Client: What is the target, and where is its site?

Consultant: It is a LytTr DNA-binding domain-containing protein from Chitinophaga, possibly a single domain of it. The site consists mostly of strands and loops, mixing hydrophobic and charged side chains.

Client: Here is the target: MEQPFLILAKDTTREMIERESIVYVTVLDKYIQIKLTDSRTLRVRTSLRQFEKHLPSELFLRIHKRYIVCIRHIKFVDMDVTMKTGDVLPISKEFKDAFLSHFCIF

And the starting 66-residue minibinder: MQNLNPEELEELLREVIRRAREGIRDGDEEFLEFEVRRMRGLAEHYGTARAYYYYRELIRLIAAAQ

Backbone model:
């Protein structure tokens, strides 16, 4: 059973975040940005690599050096990855084959 | 699939520029091509002079780095 995260949301208040509520994670500068299903974005001072260690690999896939997505929230895939939230995210050549291997493709 | 209010849109347009600067710094041509597609999509969706201004600025920023 996975334990939820406690993530600092504002000042000293930490919010309980379920892994299923995470749509995607990205990095800008020294912070990761965690996009949630309720449209909020939380910022945590850590690396994408460090945060990835806490994500179940069967549900969260790296698609780019700057992006990790949750499979359950993907809407469609073409040149880019479009999430059910409408967010469009890049998929790089380095990660594309491994990403696609998680799907039955016809 | 949200229509952003003008303040939210302005922040997103500025974020695209910030990410493009990082892509330029890293020499990440594939990522820059993505940001161009995203900015163009935003400009076409909202249709405002402000959004097209940012699209042109993104193109100029990339061209200047070459």

Consultant: All structures and binding changes here are computed predictions for each variant, not measurements. Each step edits the best binder so far, the reference, and is compared with it.

Client: If the binder carries isoleucine in place of Phe31, in helix 2, does binding get stronger?

Consultant: The start has no reliable placement, so Phe31's contacts are unknown. Predicted binding stays about the same, and the placement remains uncertain. The start stays the reference.

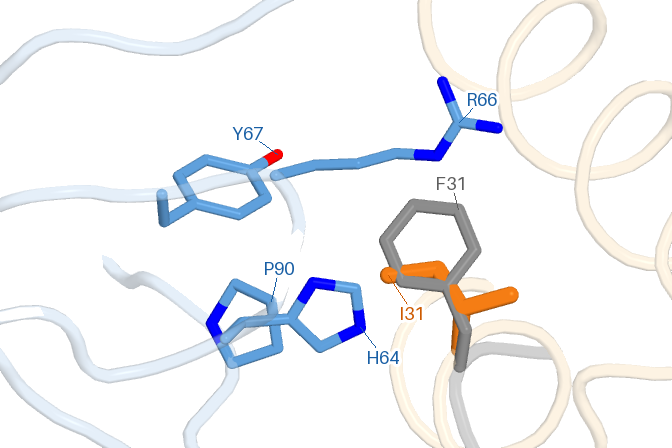
Isoleucine (orange) in place of Phe31 (gray), with target His64, Arg66, Tyr67 and Pro90 in blue. In every panel, a dashed line is a polar contact in that particular model; the text counts only contacts that most of the models share.

Client: Do alanine in place of Arg18, in helix 1, and lysine in place of Arg37, in helix 2, together weaken or strengthen binding?

Consultant: Neither arginine has known contacts. The pair strengthens predicted binding and is carried forward. Ala18 rests against target Leu28, and Lys37 forms a salt bridge with target Asp80. A small nonpolar residue may suit that leucine, but this step cannot separate the edits.

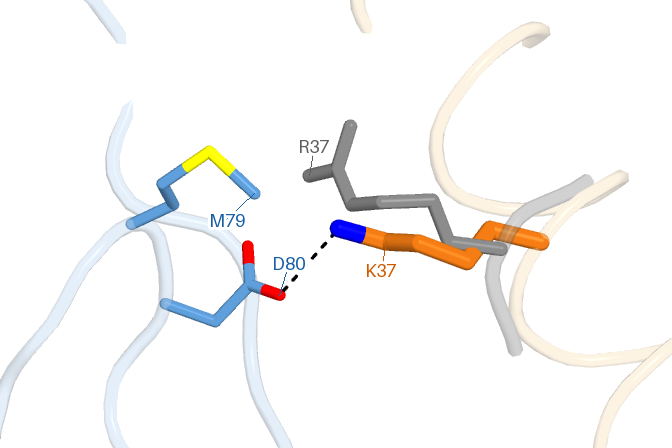
Lysine in place of Arg37, with target Met79 and Asp80.

Client: Arg19, in helix 1, lies against target Leu28. If I introduce phenylalanine in its place, does binding go down?

Consultant: No, it is predicted to go up, giving a new reference. Phe19 contacts target Leu28 and Arg66, although binder Arg38 loses a hydrogen bond to target Tyr67. The ring probably covers the leucine and the arginine's hydrocarbon stem without bringing a competing positive charge.

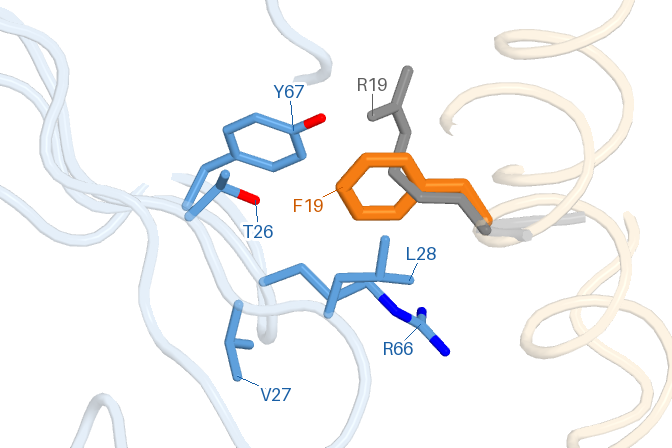
Phenylalanine in place of Arg19, with target Leu28, Arg66 and Tyr67.

Client: Loop residue Asp28 grazes target Lys65 and Arg66. Glu30, in helix 2, touches target Ser92 and hydrogen-bonds to the backbone of target Lys93. Would glycine in place of Asp28 plus arginine in place of Glu30 be a step backward?

Consultant: Yes, predicted binding worsens greatly, so the reference stands. The binder no longer has a dependable placement. Removing two acids and adding a base near positive target residues may be responsible, but neither edit can be singled out.

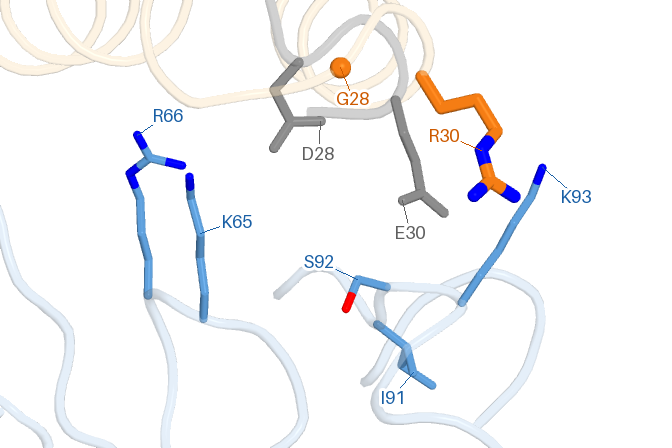
Glycine in place of Asp28 and arginine in place of Glu30, laid onto the earlier pose, with target Lys65, Arg66, Ser92 and Lys93.

Client: Lys37 pairs with target Asp80. Tighter or looser binding with arginine back in its place?

Consultant: Tighter, as modelled, and arginine is kept. It preserves the salt bridge and also meets target Met79, perhaps thanks to its broad, flat tip. This hints that Ala18 drives the earlier paired gain.

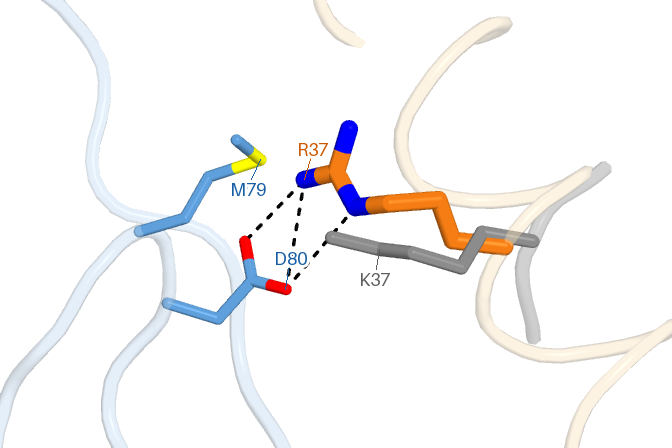
Arginine in place of Lys37, with target Met79 and Asp80.

Client: Glu35, in helix 2, just brushes target Tyr67. With leucine in its place, does binding get stronger?

Consultant: Yes, it is predicted to, and this becomes the reference. Leu35 has no consistent target contact, but binder Phe31 now meets target Tyr67, and binder Arg38 meets target Val88. The benefit may be indirect, through better seating of helix 2.

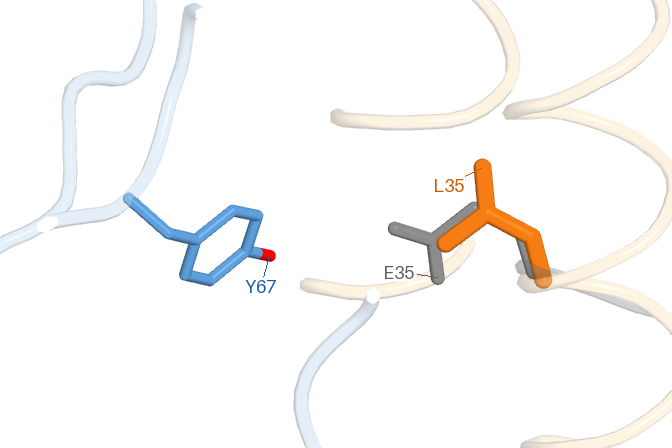
Leucine in place of Glu35, with target Tyr67.

Client: Loop residue Gln2 skims target Ser39 and Thr85, while Phe19 covers target Leu28 and Arg66. Do leucine in place of Gln2 and valine in place of Phe19 weaken or strengthen binding?

Consultant: They weaken predicted binding, and neither is kept. Leu2 reaches target Gly86, while Val19 hardly reaches target Leu28. Losing the ring is a plausible cause, though the edits come together.

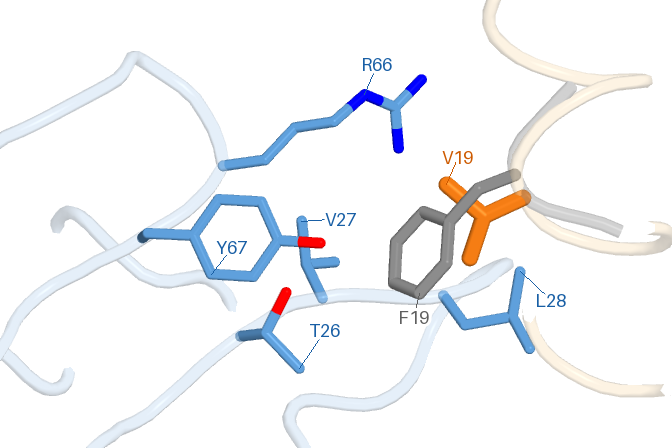
Valine in place of Phe19, with target Leu28, Arg66 and Tyr67.

Client: Phe31 now nestles among target His64, Arg66, Tyr67 and Pro90. If I put glutamine in its place, does binding go down?

Consultant: Yes, computed binding drops sharply, so Phe31 stays. Gln31 touches target His64 and Arg66 and hydrogen-bonds to target Tyr67, but loses target Pro90. Binder Glu15 gains a salt bridge with target Arg43. These polar gains apparently cannot replace aromatic packing.

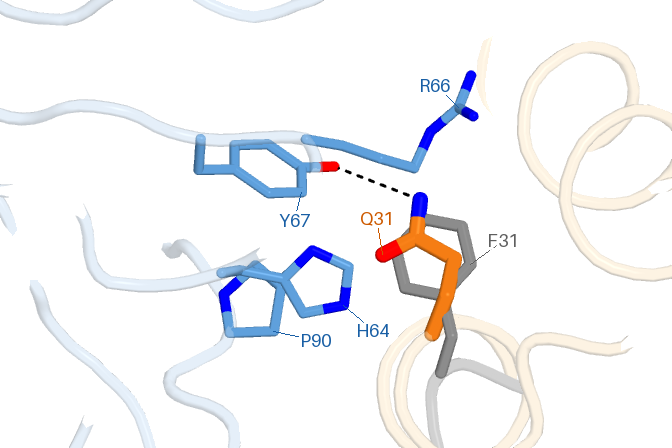
Glutamine in place of Phe31, with target His64, Arg66, Tyr67 and Pro90.

Client: Asp26, in helix 1, forms salt bridges with target Lys65 and Arg66. Would glutamate in its place be a step backward?

Consultant: No, the prediction is more like standing still, and the reference is unchanged. The bridges persist, and binder Arg25 no longer crowds the like-charged target Arg66. Either acid seems able to reach.

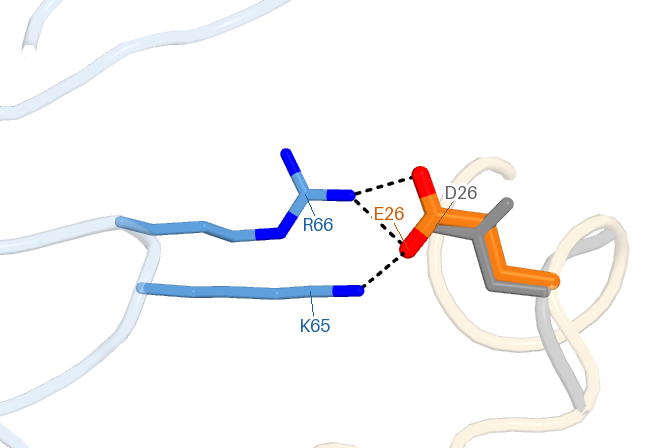
Glutamate in place of Asp26, with target Lys65 and Arg66.

Client: Tighter or looser with methionine in place of Phe19, which leans on target Leu28 and Arg66?

Consultant: Looser, as predicted, so Phe19 remains. Met19 only grazes target Thr26, Leu28 and Tyr67, although binder Glu15 gains a salt bridge to target Arg43. Hydrophobicity alone seems insufficient, and a broad, rigid ring probably fits better.

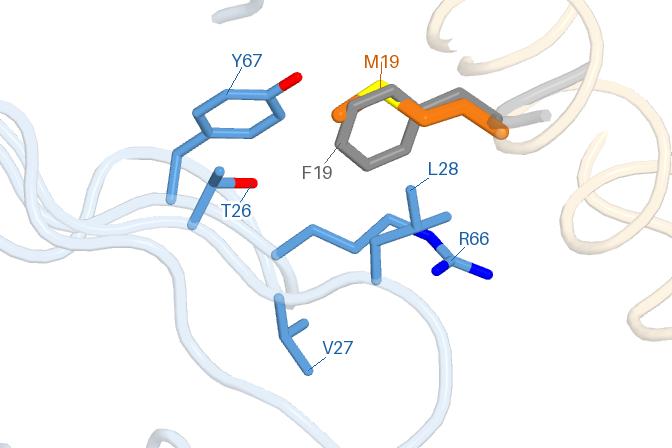
Methionine in place of Phe19, with target Thr26, Leu28, Arg66 and Tyr67.

Client: Val16, in helix 1, has no lasting target contact. With isoleucine in its place, does binding get stronger?

Consultant: No, predicted binding stays about the same, and valine remains. Ile16 also makes no regular contact, so its extra carbon probably adds little.

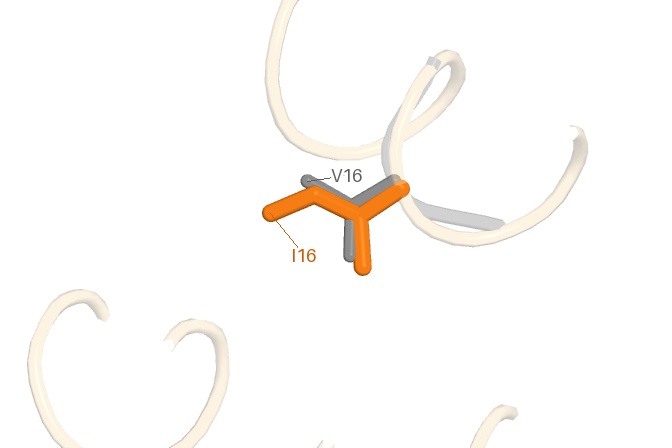
Isoleucine in place of Val16, with no target residue near enough to draw.

Client: Does lysine in place of Glu30, which engages target Ser92 and the Lys93 backbone, weaken or strengthen binding?

Consultant: It weakens modelled binding and is dropped. Lys30 holds neither contact. It cannot accept a backbone hydrogen bond as glutamate can, which may explain the loss. Elsewhere, binder Met1 meets target Gly86 and binder Arg25 stops crowding target Arg66, without making up the difference.

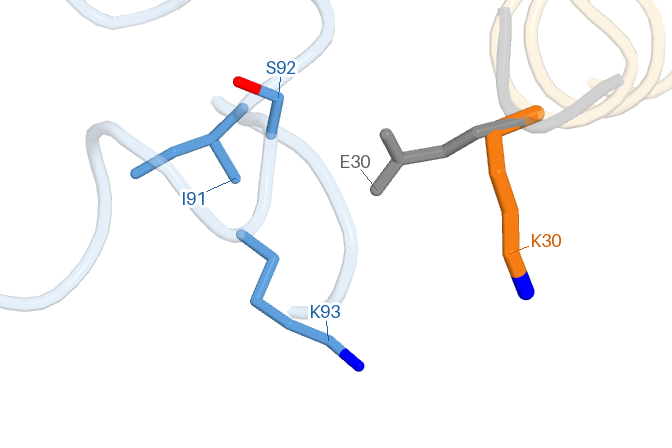
Lysine in place of Glu30, with target Ile91, Ser92 and Lys93.

Client: Glu11, in helix 1, makes a salt bridge with target Arg43. If I introduce isoleucine in its place, does binding go down?

Consultant: No, it is expected to hold steady, and the reference stays. Ile11 has no persistent target contact, so that bridge seems dispensable, as salt bridges exposed to water often are.

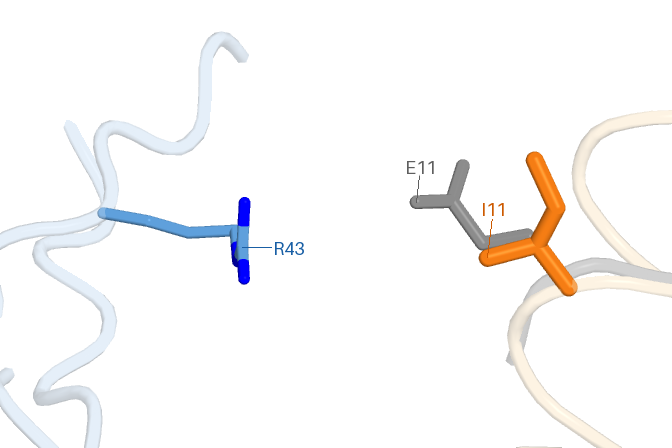
Isoleucine in place of Glu11, with target Arg43.

Client: Would asparagine in place of Phe31, the ring against target His64, Arg66, Tyr67 and Pro90, be a step backward?

Consultant: Yes, predicted binding worsens greatly, and Phe31 is retained. The variant cannot be placed reliably. As with glutamine, a smaller polar side chain probably leaves this patch poorly filled.

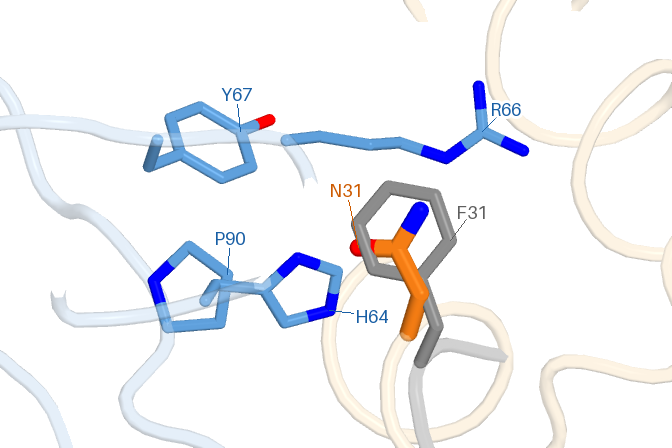
Asparagine in place of Phe31, with target His64, Arg66, Tyr67 and Pro90.

Client: Tighter or looser with asparagine in place of Glu30, the partner of target Ser92 and the Lys93 backbone?

Consultant: Much looser in the prediction, so Glu30 stays. Asn30 keeps no stable target contact. Since a neutral residue also suffers, repulsion cannot be the whole story at this position. Glutamate's reach and negative charge may both matter.

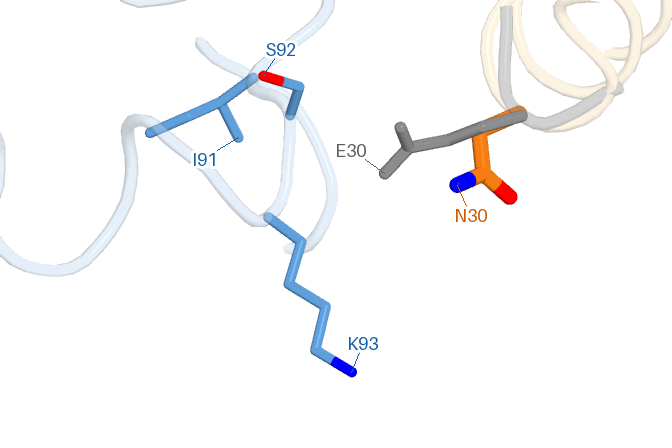
Asparagine in place of Glu30, with target Ile91, Ser92 and Lys93.

Client: Arg38, in helix 2, rests on target Val88. With isoleucine in its place, does binding get stronger?

Consultant: No, it is predicted to weaken instead, and arginine stays. Ile38 still touches target Val88, so the contacts do not explain the loss.

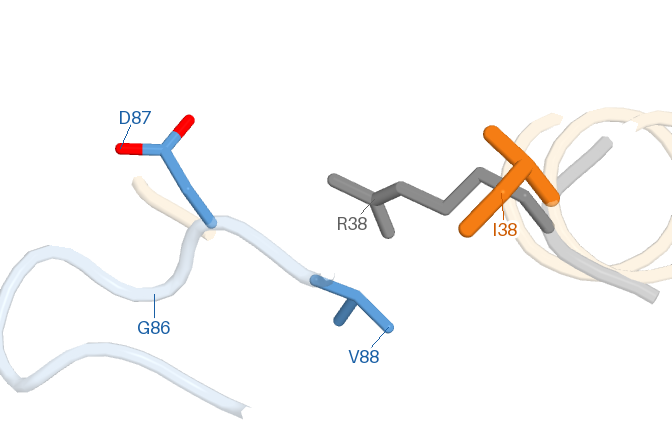
Isoleucine in place of Arg38, with target Gly86, Asp87 and Val88.

Client: Which design ranks best overall?

Consultant: The one with alanine in place of Arg18, phenylalanine in place of Arg19 and leucine in place of Glu35. Its predicted binding is far better than the start's, with a confidently modelled interface: MQNLNPEELEELLREVIAFAREGIRDGDEEFLEFLVRRMRGLAEHYGTARAYYYYRELIRLIAAAQ

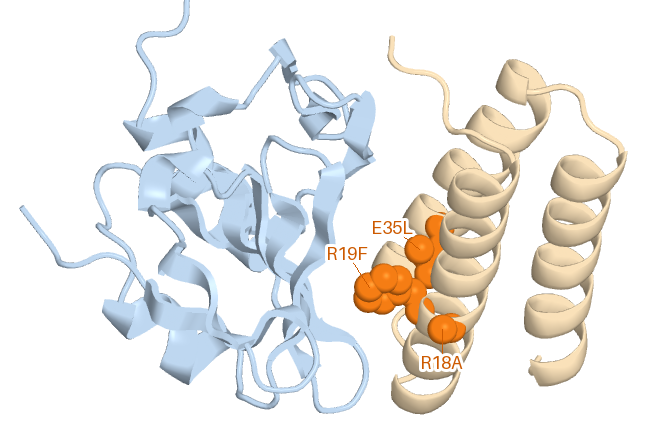
The final complex, with the target pale blue, the binder pale orange and side chains differing from the start as orange spheres.

Client: What does this target want from a binder?

Consultant: The predictions favor two aromatic anchors: Phe19 on target Leu28 and Arg66, and Phe31 among target His64, Arg66, Tyr67 and Pro90. Small Ala18 and nonpolar Leu35 appear to support them. Binder Phe34 also lies against target Asp80, Val88, Leu89 and Pro90, though no edit tests it.

Around these, they favor Glu30 reaching the target's Lys93 backbone, Arg37 beside target Met79 and Asp80, and Arg38 on target Val88. The binder acids Glu22, Asp26 and Asp28 meet the positive patch of target Lys65 and Arg66, with either acid serving at 26. Binder positions 11 and 16 tolerate isoleucine.

They argue against giving up the ring at binder position 19, polar amides at 31, lysine or asparagine at 30, and isoleucine at 38.